Target, a Ras family protein from Digenea: MVRLVKICLIGDRKTGKSQLMLNFGKQVFGTYPRFENIEEDLDIYGQCVRVRVYDAPCQDEARRLRMALYPNCDAVVLCASLDNPVSLENLSKKWLEELRAARMTRQPLLLALTKSDLRVDSSADLIKPDAISQNARKLQVTDLYECSAKTGENVKQTFRRAAELVVRNDGEKNGKCCAIS

Starting minibinder: SARRRRSRRLRREYREQLRRRPELNIRNVEEIIDFLIYLMFVTDDPEDYEFYKYQYRKYIRILEELERRQRQ

This is the structural model for those sequences.
């Protein structure tokens, strides 16, 4: 039996959220692959784990759907982009408040700062380290990754870490071994 | 079992979403697609997952056709 781990991505529009998920899934861009959930099988601590990722719609009109979604998430990845300070501020002002309203208190919460490929451009105006640290403390995230769907930097690591934290919690309940064919 | 009850509840919710949206216009089809993606995420039943994925792909094709007609 494969352990299914459900991870949702949340955050503002234009943070590269969908592209991060597609990179994790190693999807070849087709006409309409967007919005489809991604599943990838990983070996986590010797267990076979199926990681299912949902890119949550970010518009205000989708709040009711997101509220129904949250209790089904084993972990949450908060997304902001390194070139957009407002996207990072909104994680605490909007998205964390939404998670708290849904009583999401035990699930691992990770921060993905996207578009890390922009750091090669010395002229890029990116969020300063102090602002990153301040917001990460407000969010009380367990882990922070600077990642890029363009280069692949830390994409797998972000989702793998979320799954590792979920599986570690399972180890307190059940240590089943899992085989993947 | 609890899994079978959840499966029946989710399928009932899907049918209700379809009943509320009888016209196959772009807006309704997009909302059906969004609900199907939600169902594929939350289901614990592999057979239901494949059923919702099949439904999702069907509505994607309908959306593509509607968008093509709109451009004409």
């Amino acid at each position: 039996m494969v352990r299914l781990v459900k991870i949702c991505l949340i955050g503002d529009r234009k943070t590269g959220k969908s592209q991060l998920m597609l990179n994790f899934g190693k999807q070849v861009f087709g006409t309409y692959p967007r919005f489809e959930n991604i599943e990838e099988d990983l070996d986590i601590y010797g267990q076979c784990v199926r990681v299912r990722v949902y890119d949550a719609p970010c518009q205000d009109e989708a709040r009711r759907l997101r509220m129904a979604l949250y209790p089904n998430c084993d972990a949450v990845v908060l997304c902001a982009s390194l070139d957009n300070p407002v996207s990072l501020e909104n994680l605490s002002k909007k998205w964390l408040e939404e998670l708290r309203a849904a009583r999401m208190t035990r699930q691992p919460l990770l921060l993905a700062l996207t578009k890390s490929d922009l750091r090669v451009d010395s002229s890029a105006d990116l969020i300063k380290p102090d602002a990153i640290s301040q917001n990460a403390r407000k969010l009380q995230v367990t882990d922070l990754y600077e990642c890029s769907a363009k280069t692949g930097e830390n994409v797998k690591q972000t989702f793998r870490r979320a799954a590792e934290l979920v599986v570690r919690n399972d180890g307190e309940k059940n240590g089943k071994c899992c085989a993947i064919s | 079992s609890a899994r079978r009850r959840r499966s029946r509840r989710l399928r009932r919710e899907y049918r209700e979403q379809l009943r509320r949206r009888p016209e196959l216009n772009i807006r309704n089809v997009e909302e059906i697609i969004d609900f199907l993606i939600y169902l594929m995420f939350v289901t614990d039943d592999p057979e239901d997952y494949e059923f919702y994925k099949y439904q999702y792909r069907k509505y994607i094709r309908i959306l593509e056709e509607l968008e093509r007609r709109q451009r004409q």

All structures and binding outcomes described here are computed, not measured.

## Round 1

The binder receives F to D at position 41 and Y to A at position 49. F41, on helix 2, nestles among target K6, I7, R52, Y54, L69, N72 and C73; Y49, on helix 3, rests on target E39 and R52. Owing to these mutations, the complex is predicted to weaken greatly. No reliable binding mode emerges. Lost aromatic packing and a buried charge are plausible causes, though their effects cannot be separated.

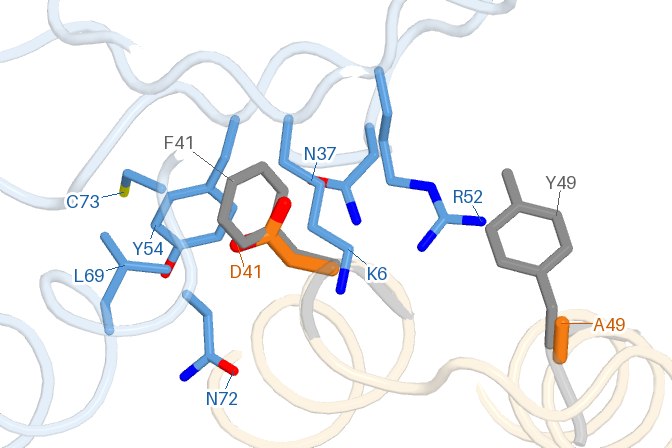
F to D at position 41 and Y to A at position 49, overlaid on the earlier pose near target R52 and Y54, with old side chains gray, new ones orange and target residues blue. The close-ups each come from a single predicted structure, whose polar contacts are dashed; a bond that most other predictions lack is treated as absent in the text.

## Round 2

The mutation is V to Y at position 42, where the valine ending helix 2 touches target N72 and shares a backbone hydrogen bond with target K6. This variant is expected to bind far less avidly than the working design, still the starting sequence. Its placement is uncertain; tyrosine may be too large here.

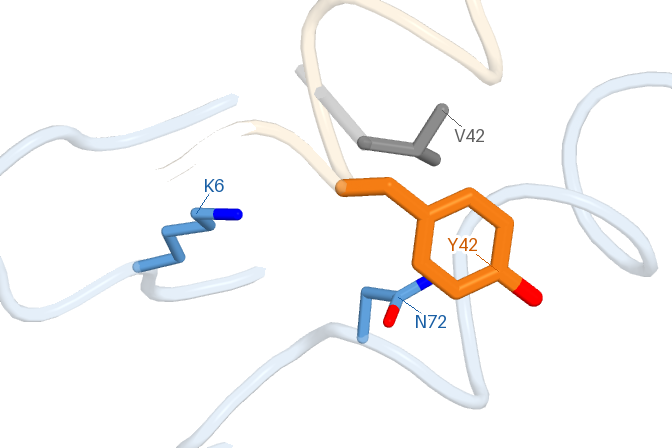
V to Y at position 42, beside target K6 and N72.

## Round 3

F to W at position 41 is paired with K to R at position 53. F41 occupies the pocket around target Y54 and L69, while K53, on helix 3, forms a salt bridge with target E36. Predicted affinity is sharply diminished versus the working design. The new contacts cannot be assigned. Since arginine keeps the charge, an oversized tryptophan is a plausible cause, but neither mutation is tested alone.

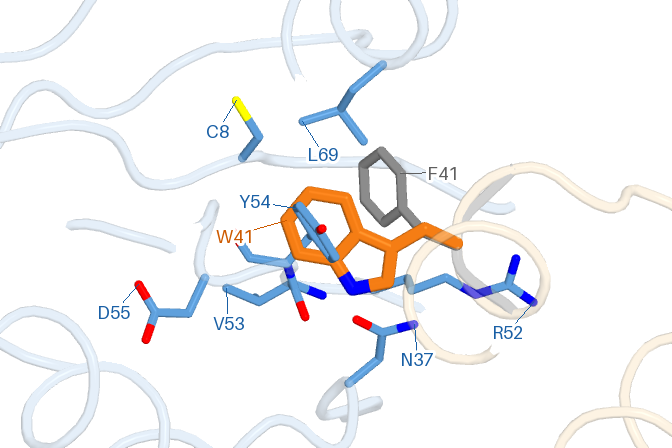
F to W at position 41, overlaid on the earlier pose near target C8, R52, Y54 and L69.

## Round 4

T to R at position 43 alters a loop residue that shares a backbone hydrogen bond with target R52. With this mutation, the modelled complex weakens markedly. No dependable arrangement is obtained, perhaps because arginine brings positive charge near target R52 and K6.

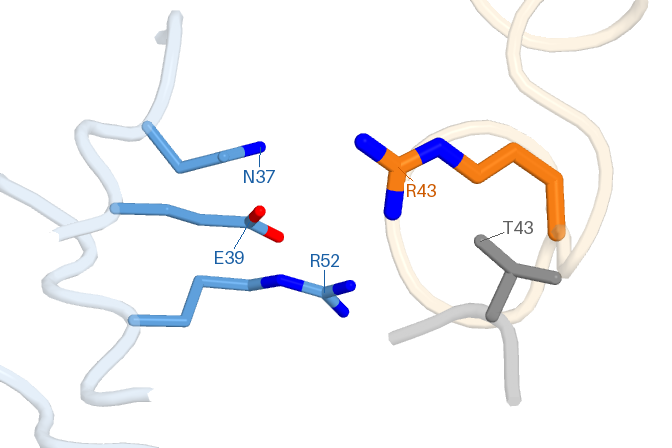
T to R at position 43, with target N37, E39 and R52.

## Round 5

D to N at position 44 accompanies Y to E at position 49. D44, in the loop, forms a salt bridge with target K6, and Y49 lies against target E39 and R52. The variant is predicted to bind much less avidly than the working design, and its orientation is unresolved. Neutralizing the aspartate and replacing a ring with an acid near target E39 could both contribute.

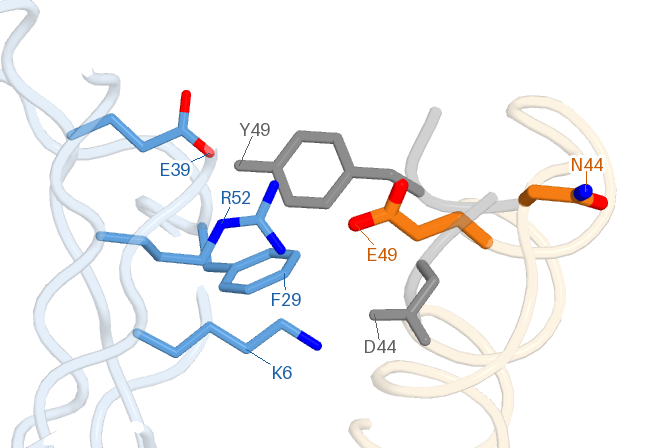
D to N at position 44 and Y to E at position 49, with target K6, E39 and R52.

## Round 6

The mutations are I to V at position 37 and Y to W at position 59. I37, on helix 2, contacts target F35 and Y54; Y59, on helix 3, has no persistent target contact. Computed affinity improves, and the double variant becomes the working design.

V37 keeps both contacts and adds a backbone hydrogen bond with target N37, while W59 also lacks a steady partner. Binder E30 gains a salt bridge to target R34, and binder Y56 a hydrogen bond to the backbone of target F35; binder R57 loses its bridge to target E36. The smaller valine may let the helix settle closer, although an indirect effect of tryptophan is also possible.

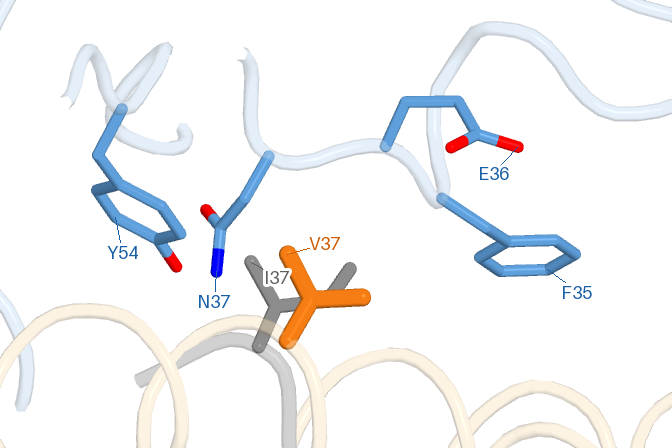
I to V at position 37, with target F35, N37 and Y54.

## Round 7

F to V at position 41 replaces the ring now surrounded by target K6, I7, R52, V53, Y54, L69 and C73. As a result, the complex is predicted to weaken severely. The binder has no well-defined placement, suggesting that valine, though hydrophobic, is too short to fill the pocket.

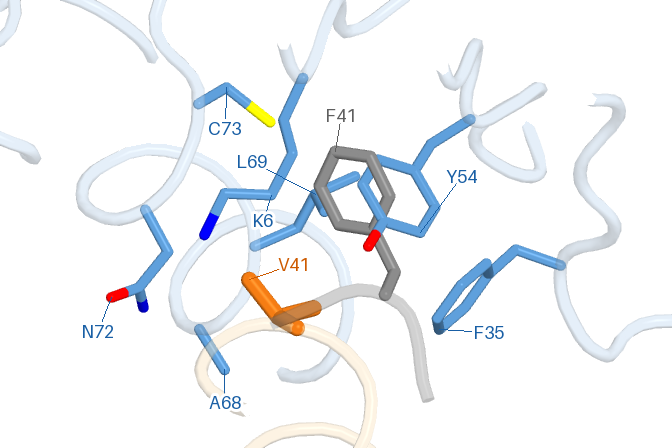
F to V at position 41, with target K6, Y54, L69 and C73.

## Round 8

D to E at position 44 lengthens the loop acid that pairs with target K6. The variant is expected to bind less avidly than the working design. The salt bridge persists and binder Y38 gains contact with target A68, but binder Y56 loses its hydrogen bond to target F35. Accommodating the extra methylene may shift the binder.

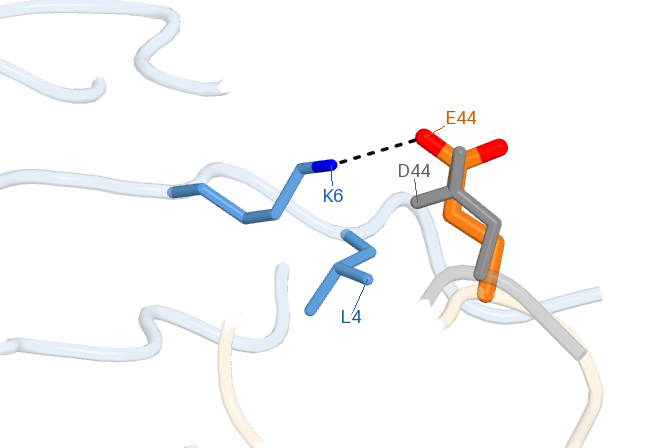
D to E at position 44, beside target L4 and K6.

## Round 9

E to L at position 67 changes a helix 3 residue that touches and hydrogen bonds to target Y32. Predicted affinity is diminished versus the working design. Leucine makes no lasting target contact. Binder I33 moves from target F35 to R34, binder D34 and Y38 pick up target R34 and A68 respectively, and binder Y56 loses its bond to target F35. Removing a polar anchor probably changes how this target loop is held.

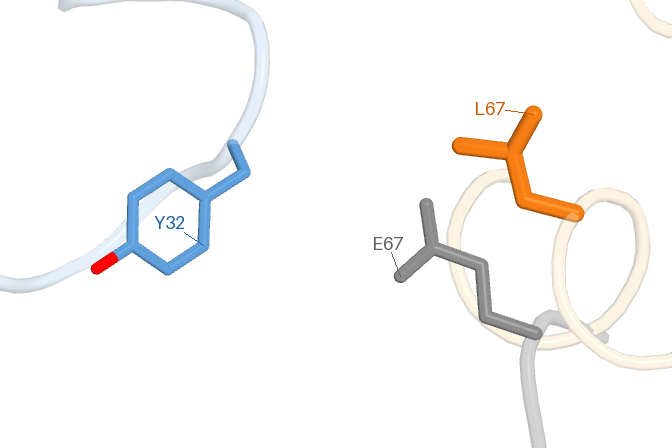
E to L at position 67, with target Y32.

## Round 10

E to Y at position 30 replaces a helix 2 glutamate that bridges to target R34 and leans on target F35. Owing to this mutation, the computed complex weakens. Tyrosine only grazes target Y32, and a new contact between binder F35 and target L65 apparently fails to offset the lost charge pair.

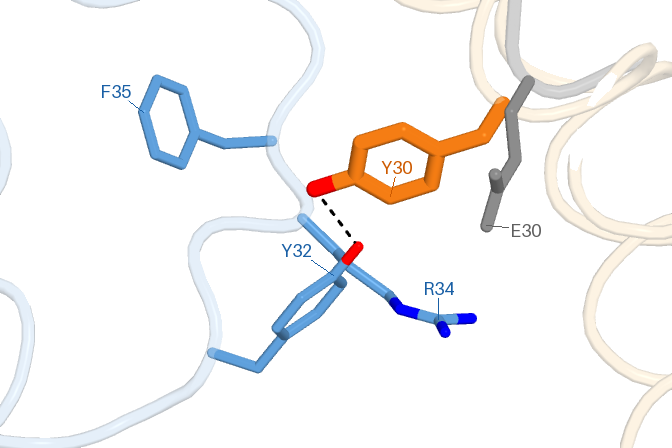
E to Y at position 30, with target Y32, R34 and F35.

## Round 11

R to K at position 6 alters a helix 1 residue that hydrogen bonds to target N72 and sits near the like charge of target K6. The variant is predicted to bind more avidly than the working design and is carried forward. Lysine keeps both relationships, and binder T43 gains a backbone hydrogen bond with target K6. The smaller cationic group may leave the loop more room to approach.

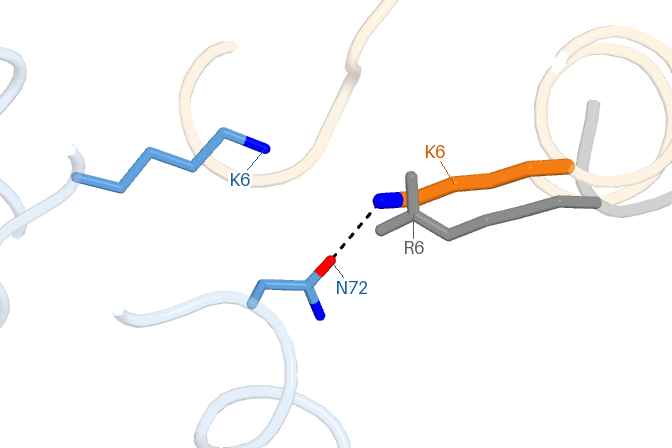
R to K at binder position 6, beside target K6 and N72.

## Round 12

F to L at position 41 puts an aliphatic side chain where the ring meets target I7, V53, Y54, L69 and their neighbors. Computed affinity falls far below that of the working design. No trustworthy binding geometry results; leucine presumably cannot reproduce the reach and flat face of phenylalanine.

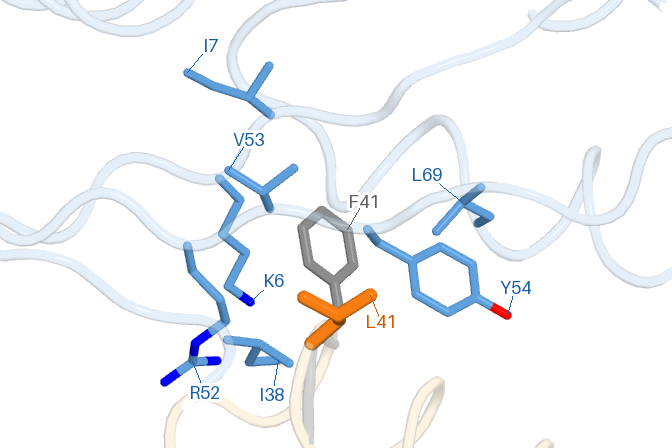
F to L at position 41, overlaid on the earlier pose among target I7, V53, Y54 and L69.

## Round 13

Y to K at position 56 changes the helix 3 residue that hydrogen bonds to the backbone of target F35. With this mutation, the complex is predicted to strengthen, and K56 joins the working design. Lysine retains that bond and adds one to target N37. Binder V37 also forms its backbone bond with target N37 again, and binder L63 meets target F35. A flexible amine may suit the loop's oxygen acceptors better than a rigid phenol.

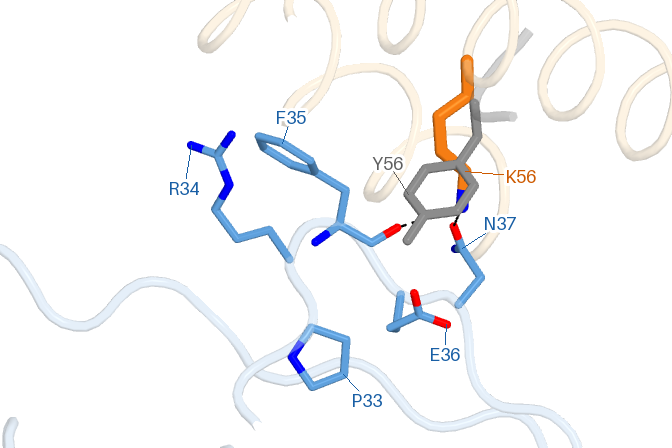
Y to K at position 56, with target F35, E36 and N37.

## Round 14

V to F at position 37 enlarges a residue that touches target F35, N37 and Y54 and shares a backbone hydrogen bond with N37. The variant is expected to bind less avidly than the working design. Phenylalanine contacts only target E36 and N37, without the hydrogen bond, and binder D34 parts from target F35. The ring seems too bulky for the space valine fills.

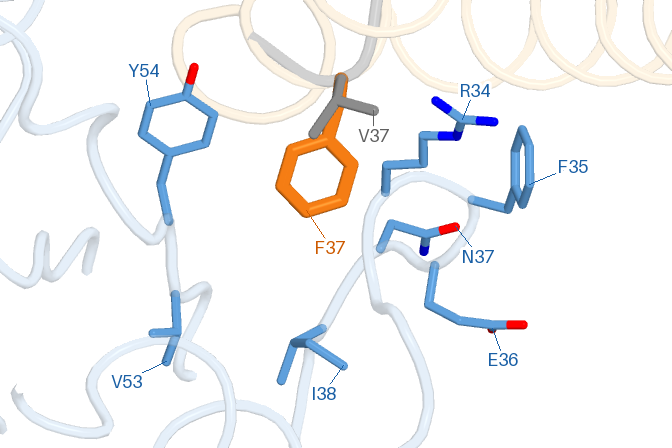
V to F at position 37, with target F35, E36, N37 and Y54.

## Round 15

L to E at position 63 replaces a helix 3 leucine resting on target F35. Predicted affinity is about the same, and the working design keeps leucine. Glutamate forms a salt bridge with target R34, which may roughly compensate for the lost packing.

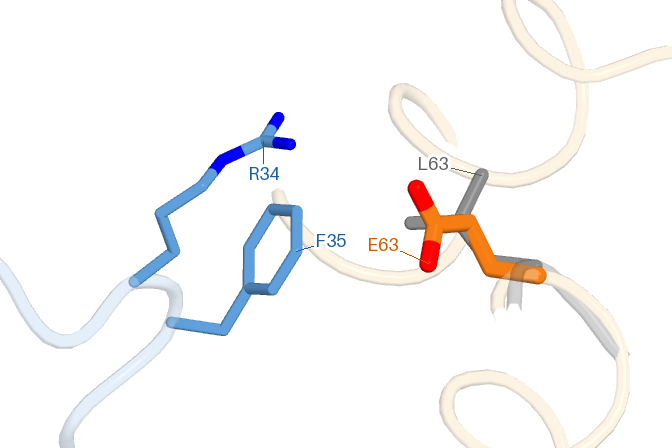
L to E at position 63, with target R34 and F35.

## Final design and target preferences

The best design comes from round 13 and is predicted to bind far better than the start. It carries R to K at position 6, I to V at position 37, Y to K at position 56 and Y to W at position 59.

Final sequence: SARRRKSRRLRREYREQLRRRPELNIRNVEEIIDFLVYLMFVTDDPEDYEFYKYQKRKWIRILEELERRQRQ

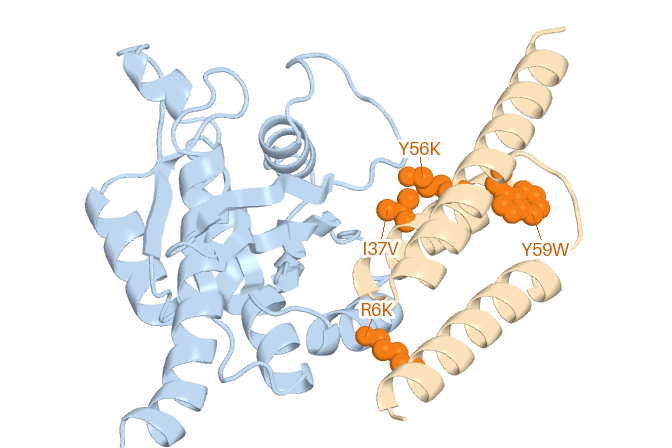
The final complex, with the target pale blue, the binder pale orange and side chains that differ from the start as orange spheres.

The predictions favor an interface centered on phenylalanine at binder position 41, in the pocket around target I7, V53, Y54, L69 and C73. Valine and leucine each fare far worse there, as do the double variants containing aspartate or tryptophan. Next to it, they favor compact residues: V42 over tyrosine, T43 over arginine, and D44 over glutamate opposite target K6. Binder Y49 covers target E39 and R52, although its contribution is never isolated. At binder position 6, lysine is preferred to arginine.

Along the target loop from Y32 to N37, the predictions favor a small hydrophobic residue at binder position 37, lysine at 56 and glutamates at 30 and 67 facing target R34, while position 63 accepts leucine or glutamate. They disfavor large rings at 37 and 42, and the removal of either acid at 30 or 67.